# Antibody substitutions against a truncated hemoglobin

The target is a group 1 truncated hemoglobin from Planctomycetia: MSDDSQVLFDRLGGTAAVAAIVQEMYARVLEDPELAPFFEGVSMERLRTMQFHFLASAFDGPAEYSGADLTRIHAGRGITAVHFAKFCGHFADAMEDYGASKRDVDDALGRLALYKDKITGDANVDG

The starting Fv, with heavy (HC) and light (LC) chains each numbered sequentially: VH: QVQLVQSGAEVKKPGSSVKVSCKASGGSFSNLDLHWVRQAPGQGLEWMGGIVSSDDRIDYNQRFKGRVTITADESTSTAYMELSSLRSEDTAVYYCARFELEEFVLTYSVYWGQGTLVTVSS VL: DIVMTQTPLSLSVTPGQPASISCRSSQSLGNIFGFEWLHWYLQKPGQSPQLLIYFASKRYSGVPDRFSGSGSGTDFTLKISRVEAEDVGVYYCMQDLYYTWTFGQGTKLEIK

The two are predicted to dock like this:
């Protein structure tokens, strides 16, 4: 029985594991002085919930994330490519702490990279 | 099924305090996400503060700085809002609202109490 | 502090006609990879507020499909495709992304 039919979400350990990875990632992010200011006053419960549902969708899990307009959400926030890379680094570290394989970490980061330009504001404006 | 029942209307003198209760029935009182909102006659909704127990936070609207205290008693499933140093402009209907957010199935539920009229007059 | 600005502050609508209410926030109400934490409430005369739309666009249980929400970032809209008599009341946008909530000023809807 091959695991090639499992989606990334399930290979990471499903709901409980992905929720735990999100919690660990934000613990690291909030200690990073380059990233922490973006989250001042933000409800951690809501932040973790938003992140979980985005990742569940990106990893083919059970989620209703619709691909909201990330460009408009992030417009004017000043998120740079360096900030995005630091987010991804903390996320990779959290996944590794929870036992994700190198292959699955690389898969996850590759999926997240598709959103980089929308988040940093470097995306081309298209109709 | 969650229901929130608030304490009855009160008439208070300026300078006194009022403590409004909000008793929950149904649902869990753990992981409380409960907020207080008031509405003066003819005015809009004004957030006063709230408890998010999963984050170990109680936060207040800075406009009430030092006059509002929000507490909860798990043993009685009751939350409280106390407003001190009352003034006539504190005459309002005070609502409690409880939020339930399902982490793993994205559902967002809100339950409002019936409101408590507090009248401040000499 | 997040400021929520609604326009218009009042509407008078002939039954059966559409209505549109705008809400602008002083900061984005979404987060990295997240949803918009912008919600719409209706307060009917003499009643507690009732949720209509959550996460900018999702209808709450029991809300008729003539209500719709849209927008993202800082600009949001509530639309009523055909106003009915029971839609009278005050509409509020609200954000709860931050620990400190804010409501818009309210938009009073009346039937003319």
């Amino acid at each position: 029985m091959s695991d090639d039919s499992q989606v990334l979400f399930d290979r990471l350990g499903g709901t409980a594991a992905v929720a735990a990875i999100v919690q660990e990632m934000y613990a690291r992010v909030l200690e990073d002085p380059e990233l922490a200011p973006f989250f001042e006053g933000v409800s951690m419960e809501r932040l973790r919930t938003m992140q979980f549902h985005f990742l569940a969708s990106a990893f083919d899990g059970p989620a209703e994330y619709s691909g909201a307009d990330l460009t408009r959400i992030h417009a004017g926030r000043g998120i740079t490519a360096v900030h995005f890379a630091k987010f991804c680094g903390h996320f990779a570290d959290a996944m590794e702490d929870y036992g994700a394989s190198k292959r699955d970490v690389d898969d996850a980061l590759g999926r997240l990279a598709l959103y980089k330009d929308k988040i940093t504001g470097d995306a081309n404006v298209d109709g | 099924q969650v229901q929130l029942v608030q304490s009855g209307a009160e008439v208070k003198k300026p300078g006194s305090s009022v403590k409004v209760s909000c008793k929950a029935s149904g649902g869990s009182f753990s992981n409380l996400d409960l907020h207080w909102v008031r509405q003066a006659p003819g005015q809009g909704l004004e957030w006063m503060g709230g408890i998010v127990s999963s984050d170990d936070r109680i936060d207040y609207n800075q406009r009430f700085k030092g006059r509002v205290t929000i507490t909860a008693d798990e043993s009685t499933s009751t939350a409280y809002m106390e407003l001190s140093s009352l003034r006539s402009e504190d005459t309002a209907v005070y609502y409690c609202a409880r939020f339930e957010l399902e982490e793993f199935v994205l559902t967002y539920s809100v339950y409002w109490g019936q409101g408590t009229l507090v009248t401040v007059s000499s | 502090d997040i400021v929520m600005t609604q326009t218009p502050l009042s509407l008078s609508v002939t039954p059966g006609q559409p209505a549109s209410i705008s809400c602008r926030s002083s900061q984005s109400l979404g987060n990295i990879f997240g949803f918009e934490w912008l919600h719409w409430y209706l307060q009917k005369p003499g009643q507690s507020p009732q949720l209509l739309i959550y996460f900018a666009s999702k209808r709450y249980s029991g809300v008729p499909d003539r209500f719709s929400g849209s927008g993202s970032g800082t600009d949001f809209t509530l639309k009523i495709s055909r106003v009915e008599a029971e839609d009278v009341g005050v509409y509020y946008c609200m954000q709860d992304l931050y620990y400190t909530w804010t409501f818009g000023q309210g938009t009073k809807l009346e039937i003319k």

All structures and binding effects described here are computed predictions rather than measurements.

## Round 1

HC Phe104 touches the target's Thr15, Ala19 and Phe52, and LC Phe35 its Met50, His53 and Tyr65. What does HC Phe104→Val + LC Phe35→Tyr do?

The pair outperforms the start in silico and becomes the current lead. HC Val104 meets target Pro62, and its backbone hydrogen-bonds to His53. LC Tyr35 bonds to the target backbone at Ser66 and Gly67. Its hydroxyl plausibly suits that loop, though either substitution could be responsible.

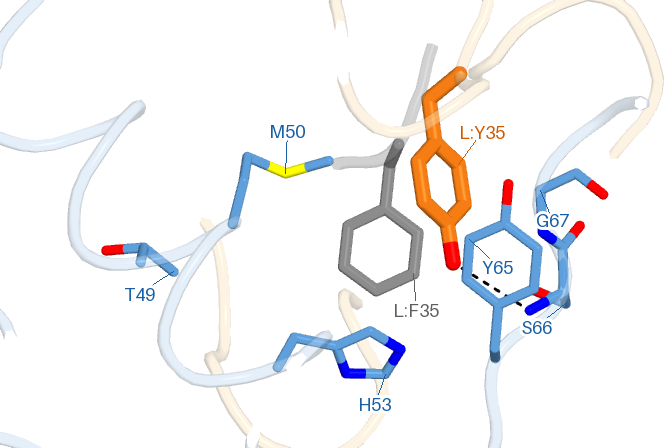
LC Phe35→Tyr (old side chain gray, new orange) beside target Met50, Ser66 and Gly67 (blue). Only one of the repeated predictions is pictured each time, with dashes for its possible hydrogen bonds; the discussion ignores those that don't recur across predictions.

## Round 2

HC Asp55 forms a salt bridge with target Arg48, LC Trp37 lies against Arg46 and Met50, and LC Asp96 pairs with Arg46. How does HC Asp55→Glu + LC Trp37→Asp + LC Asp96→Trp fare?

It underperforms the current lead in silico. LC Asp37 finds no stable partner, and although HC Glu55 and LC Trp96 still reach the target, both salt bridges disappear, a likely cost.

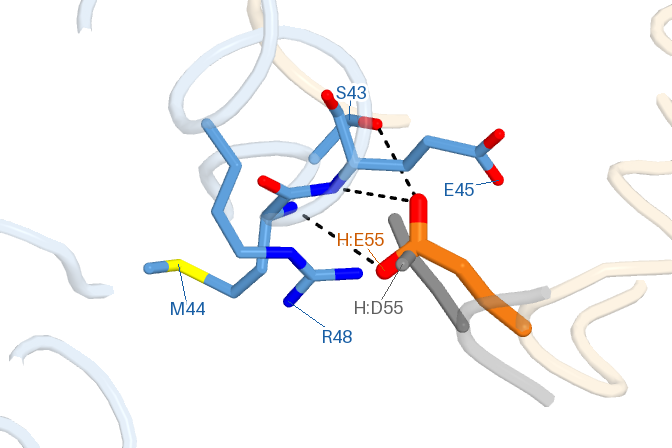
HC Asp55→Glu near target Met44, Glu45 and Arg48.

## Round 3

HC Glu103 contacts target Phe52 and His53, while LC Phe33 nestles among Leu47, Met50, Gln51 and Phe54. What follows from HC Glu103→Leu + LC Phe33→Thr?

In silico, this variant underperforms by a wide margin. HC Leu103 gains target Thr49 but loses the backbone bond to His53. LC Thr33 keeps only Met50, suggesting it is too small to replace the ring.

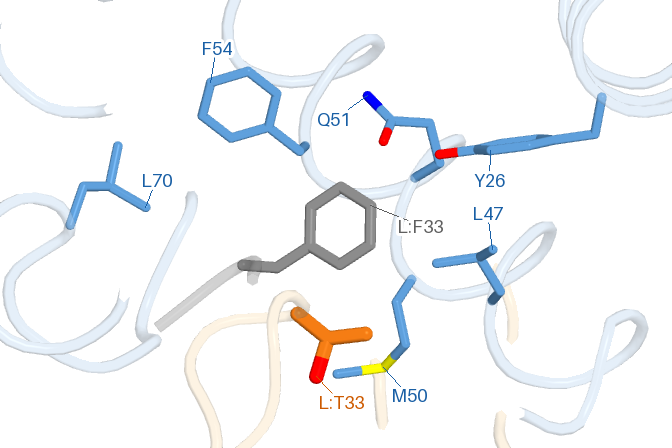
LC Phe33→Thr among target Leu47, Met50, Gln51 and Phe54.

## Round 4

HC Leu106 rests against target Met50 and His53, and LC Phe33 also touches Met50 in its pocket. Does HC Leu106→Asp + LC Phe33→Ile help or hurt?

It hurts, greatly underperforming in silico. HC Asp106 trades target Met50 for a hydrogen bond to Ser66, and LC Ile33 reaches only Gln51. Both sites probably suffer from reduced hydrophobic contact.

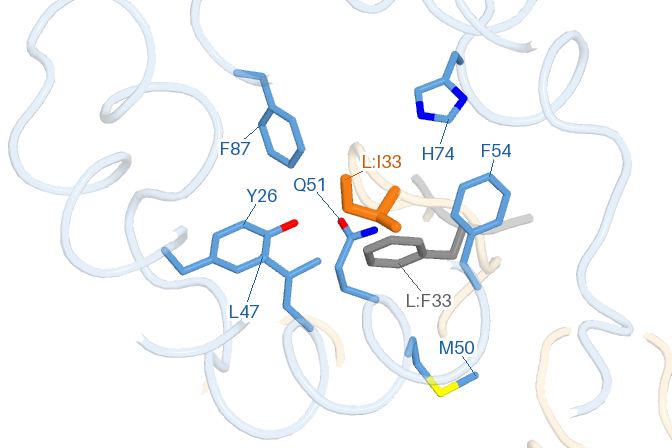
LC Phe33→Ile with target Gln51, Phe54 and Phe87.

## Round 5

HC Val52 grazes target Ser43 and Glu45, and LC Gly34 shares a backbone hydrogen bond with Ala68. What happens with HC Val52→Ser + LC Gly34→Asp?

The current lead far outperforms it in silico. HC Ser52 makes no lasting contact, and LC Asp34 meets target Met50 instead of Ala68. Glycine may permit a loop shape that aspartate disfavors.

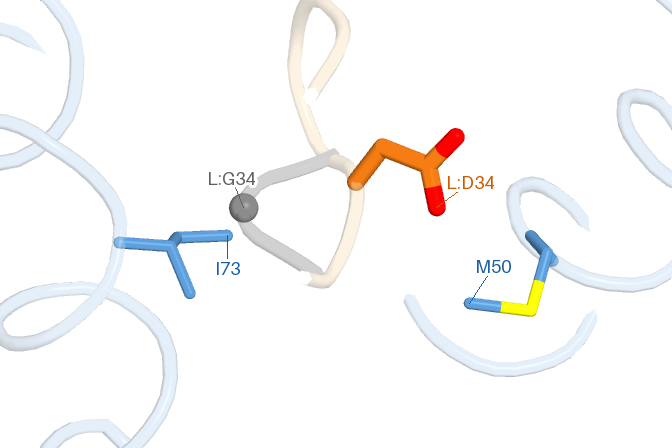
LC Gly34→Asp near target Met50 and Ile73, with the old binder overlaid on the new pose.

## Round 6

Framework residue LC Trp37 touches target Arg46 and Met50, while LC Trp101 only brushes Arg46. How does LC Trp37→Gln + LC Trp101→Phe compare?

It outperforms in silico, and both substitutions carry forward. LC Gln37 retains target Met50, while LC Phe101 and HC Leu101 now press against Arg46. Smaller side chains may let these neighbors settle around the arginine.

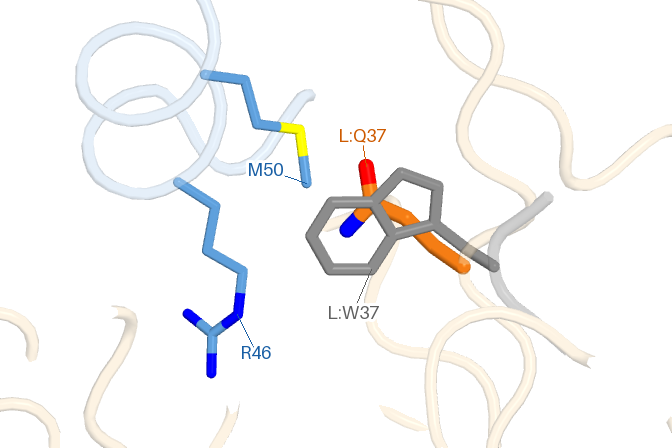
LC Trp37→Gln beside target Arg46 and Met50.

## Round 7

HC Asp55 pairs with target Arg48, and LC Gln37 touches Met50. What comes of HC Asp55→Glu + LC Gln37→Trp?

The combination underperforms heavily in silico. LC Trp37 regains target Arg46, but HC Glu55 again lacks the Arg48 bridge. The charge is unchanged, so glutamate's extra length may be the difficulty.

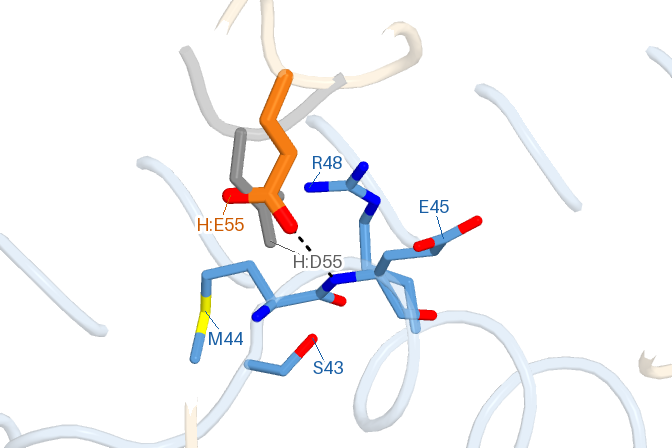
HC Asp55→Glu with target Ser43, Met44, Glu45 and Arg48.

## Round 8

LC Asn31 skims the target, LC Ile32 touches its Phe39 and Leu47, and LC Gln37 its Met50. Where does LC Asn31→Leu + LC Ile32→Leu + LC Gln37→Trp rank?

Outperforming in silico, it becomes the current lead. LC Leu31 lies against target Phe39 and Arg77, LC Leu32 against Tyr26, Phe39 and Phe87, and LC Trp37 against Arg46 and Met50. The leucines seem to suit this aromatic cluster, although no substitution is tested alone.

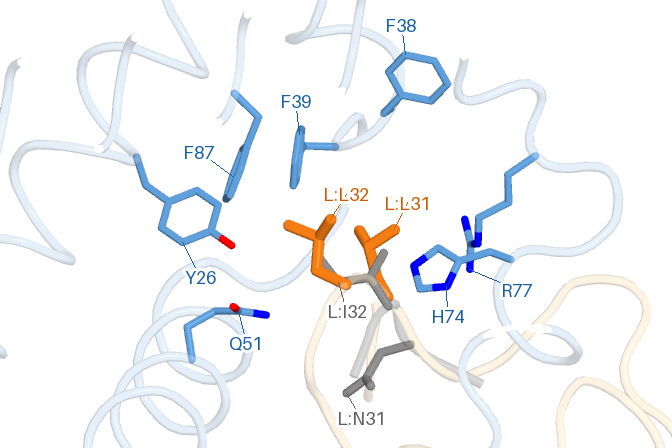
LC Asn31→Leu + LC Ile32→Leu among target Tyr26, Phe39, Arg77 and Phe87.

## Round 9

HC Leu101 contacts target Arg46 and Thr49, and the LC Gly30 backbone bonds to Arg77. What is the effect of HC Leu101→Asn + LC Gly30→Ala?

This pair substantially underperforms in silico. LC Ala30 keeps the bond and adds target Ile73, but HC Asn101 makes only glancing contact. Lost nonpolar packing, a less adaptable LC loop, or both could explain it.

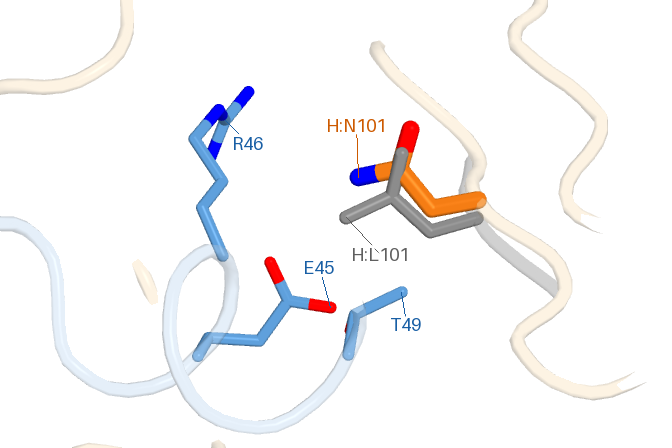
HC Leu101→Asn near target Glu45, Arg46 and Thr49.

## Round 10

LC Trp37 and LC Asp96 both engage target Arg46, while LC Tyr99 lines the loop from Gly41 to Ser43. How does LC Trp37→Glu + LC Asp96→Gln + LC Tyr99→Val perform?

It roughly ties in silico, so the current lead stays. LC Val99 holds the loop through backbone bonds, and LC Gln96 gives up the salt bridge. New bridges, from LC Glu37 to target Arg46 and HC Arg57 to target Glu45, may compensate.

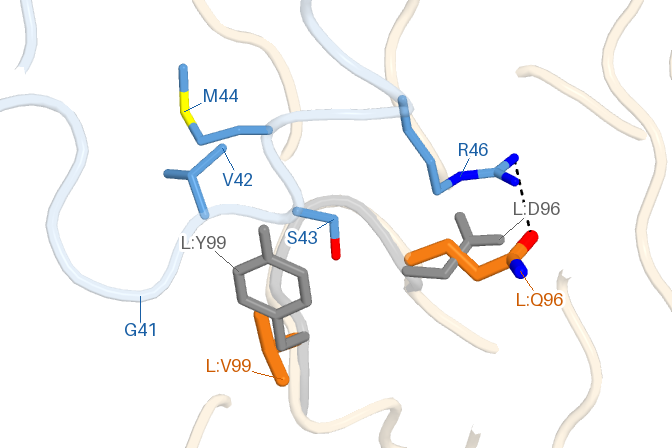
LC Asp96→Gln + LC Tyr99→Val beside target Gly41, Ser43 and Arg46.

## Round 11

LC Gly30 bonds to target Arg77, and LC Leu32 sits among Tyr26, Phe39 and Phe87. What does LC Gly30→Ala + LC Leu32→Ile bring?

The result sharply underperforms in silico. LC Ala30 again touches target Ile73, while LC Ser28 loses its bonds to Ile73 and Arg77. LC Ile32 exchanges Tyr26 and Phe87 for packing with His74 and Ile79. Isoleucine's branching may fit less well, though alanine could share the blame.

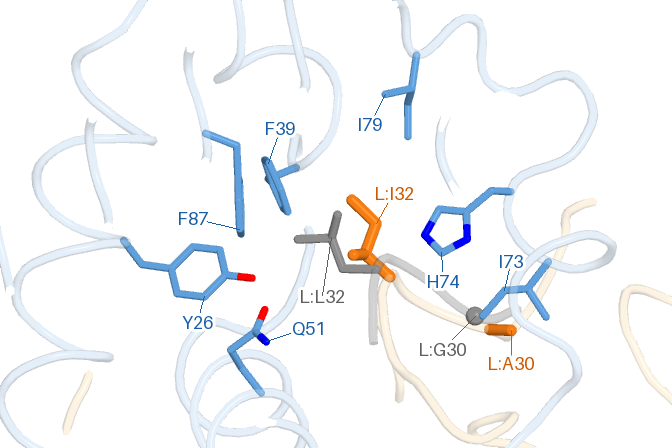
LC Gly30→Ala + LC Leu32→Ile with target Tyr26, Phe39, Ile73 and Phe87.

## Round 12

With LC Leu32 in the target's aromatic cluster and LC Phe101 against its Arg46, how does LC Leu32→Ala + LC Phe101→Val do?

It underperforms considerably in silico. LC Ala32 retains just its backbone bond to target His74, and LC Val101 has no persistent contact. Both appear too short to reach their former partners.

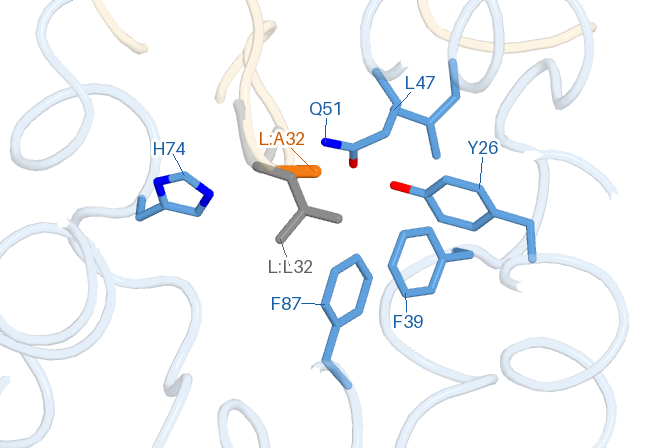
LC Leu32→Ala among target Tyr26, Phe39, His74 and Phe87.

## Round 13

HC Leu106 touches target Met50 and His53, LC Tyr35 hydrogen-bonds to Ser66, and LC Tyr98 covers Gly41 and Val42. What about HC Leu106→Pro + LC Tyr35→Phe + LC Tyr98→Leu?

In silico, the current lead outperforms it by far. HC Pro106 and LC Leu98 keep those partners, but LC Phe35 loses the bonds to target Ser66. The missing hydroxyl may matter, as may proline's constraint on the backbone.

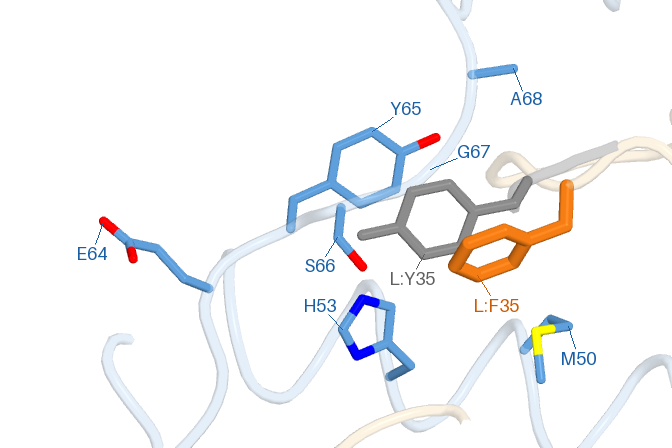
LC Tyr35→Phe beside target Met50, His53, Ser66 and Gly67.

## Round 14

LC Tyr35 spans target Met50 and the loop from Tyr65 to Gly67, while LC Asp96 pairs with Arg46. How does LC Tyr35→Ser + LC Asp96→Tyr turn out?

It strongly underperforms in silico. LC Ser35 touches only target Met50, and LC Tyr96 keeps only a backbone bond to Arg46. Serine probably lacks the reach for the loop, and no new salt bridge replaces the old one.

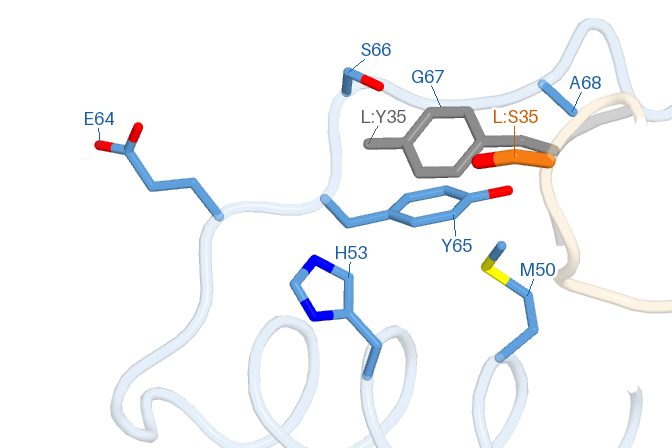
LC Tyr35→Ser near target Met50, Tyr65, Ser66 and Gly67.

## What the target wants

The best design comes from round 8 and far outperforms the start in silico: VH: QVQLVQSGAEVKKPGSSVKVSCKASGGSFSNLDLHWVRQAPGQGLEWMGGIVSSDDRIDYNQRFKGRVTITADESTSTAYMELSSLRSEDTAVYYCARFELEEVVLTYSVYWGQGTLVTVSS VL: DIVMTQTPLSLSVTPGQPASISCRSSQSLGLLFGYEWLHWYLQKPGQSPQLLIYFASKRYSGVPDRFSGSGSGTDFTLKISRVEAEDVGVYYCMQDLYYTFTFGQGTKLEIK

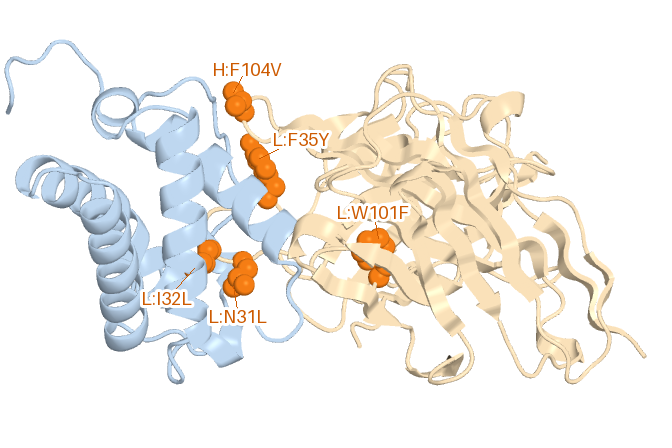
The final complex, with the target pale blue, the binder pale orange and side chains that differ from the start as orange spheres.

The predictions, all drawn from combined substitutions, favor a hydrophobic CDR-L1 against the target's aromatic residues: leucines at LC 31 and 32 and phenylalanine at LC 33. Tyrosine at LC 35 adds hydrogen bonds to target Ser66.

Along the target helix bearing Arg46, Arg48 and Met50, they favor nonpolar contact from HC Leu101, HC Val104, HC Leu106 and LC Phe101. They also favor acidic partners for the arginines: HC Asp55 for Arg48, and LC Asp96, or possibly LC Glu37, for Arg46.

The predictions weigh against shrinking LC Leu32, LC Phe33 or LC Tyr35, lengthening HC Asp55, putting bulky aromatics at LC 96, and replacing the glycines at LC 30 and 34.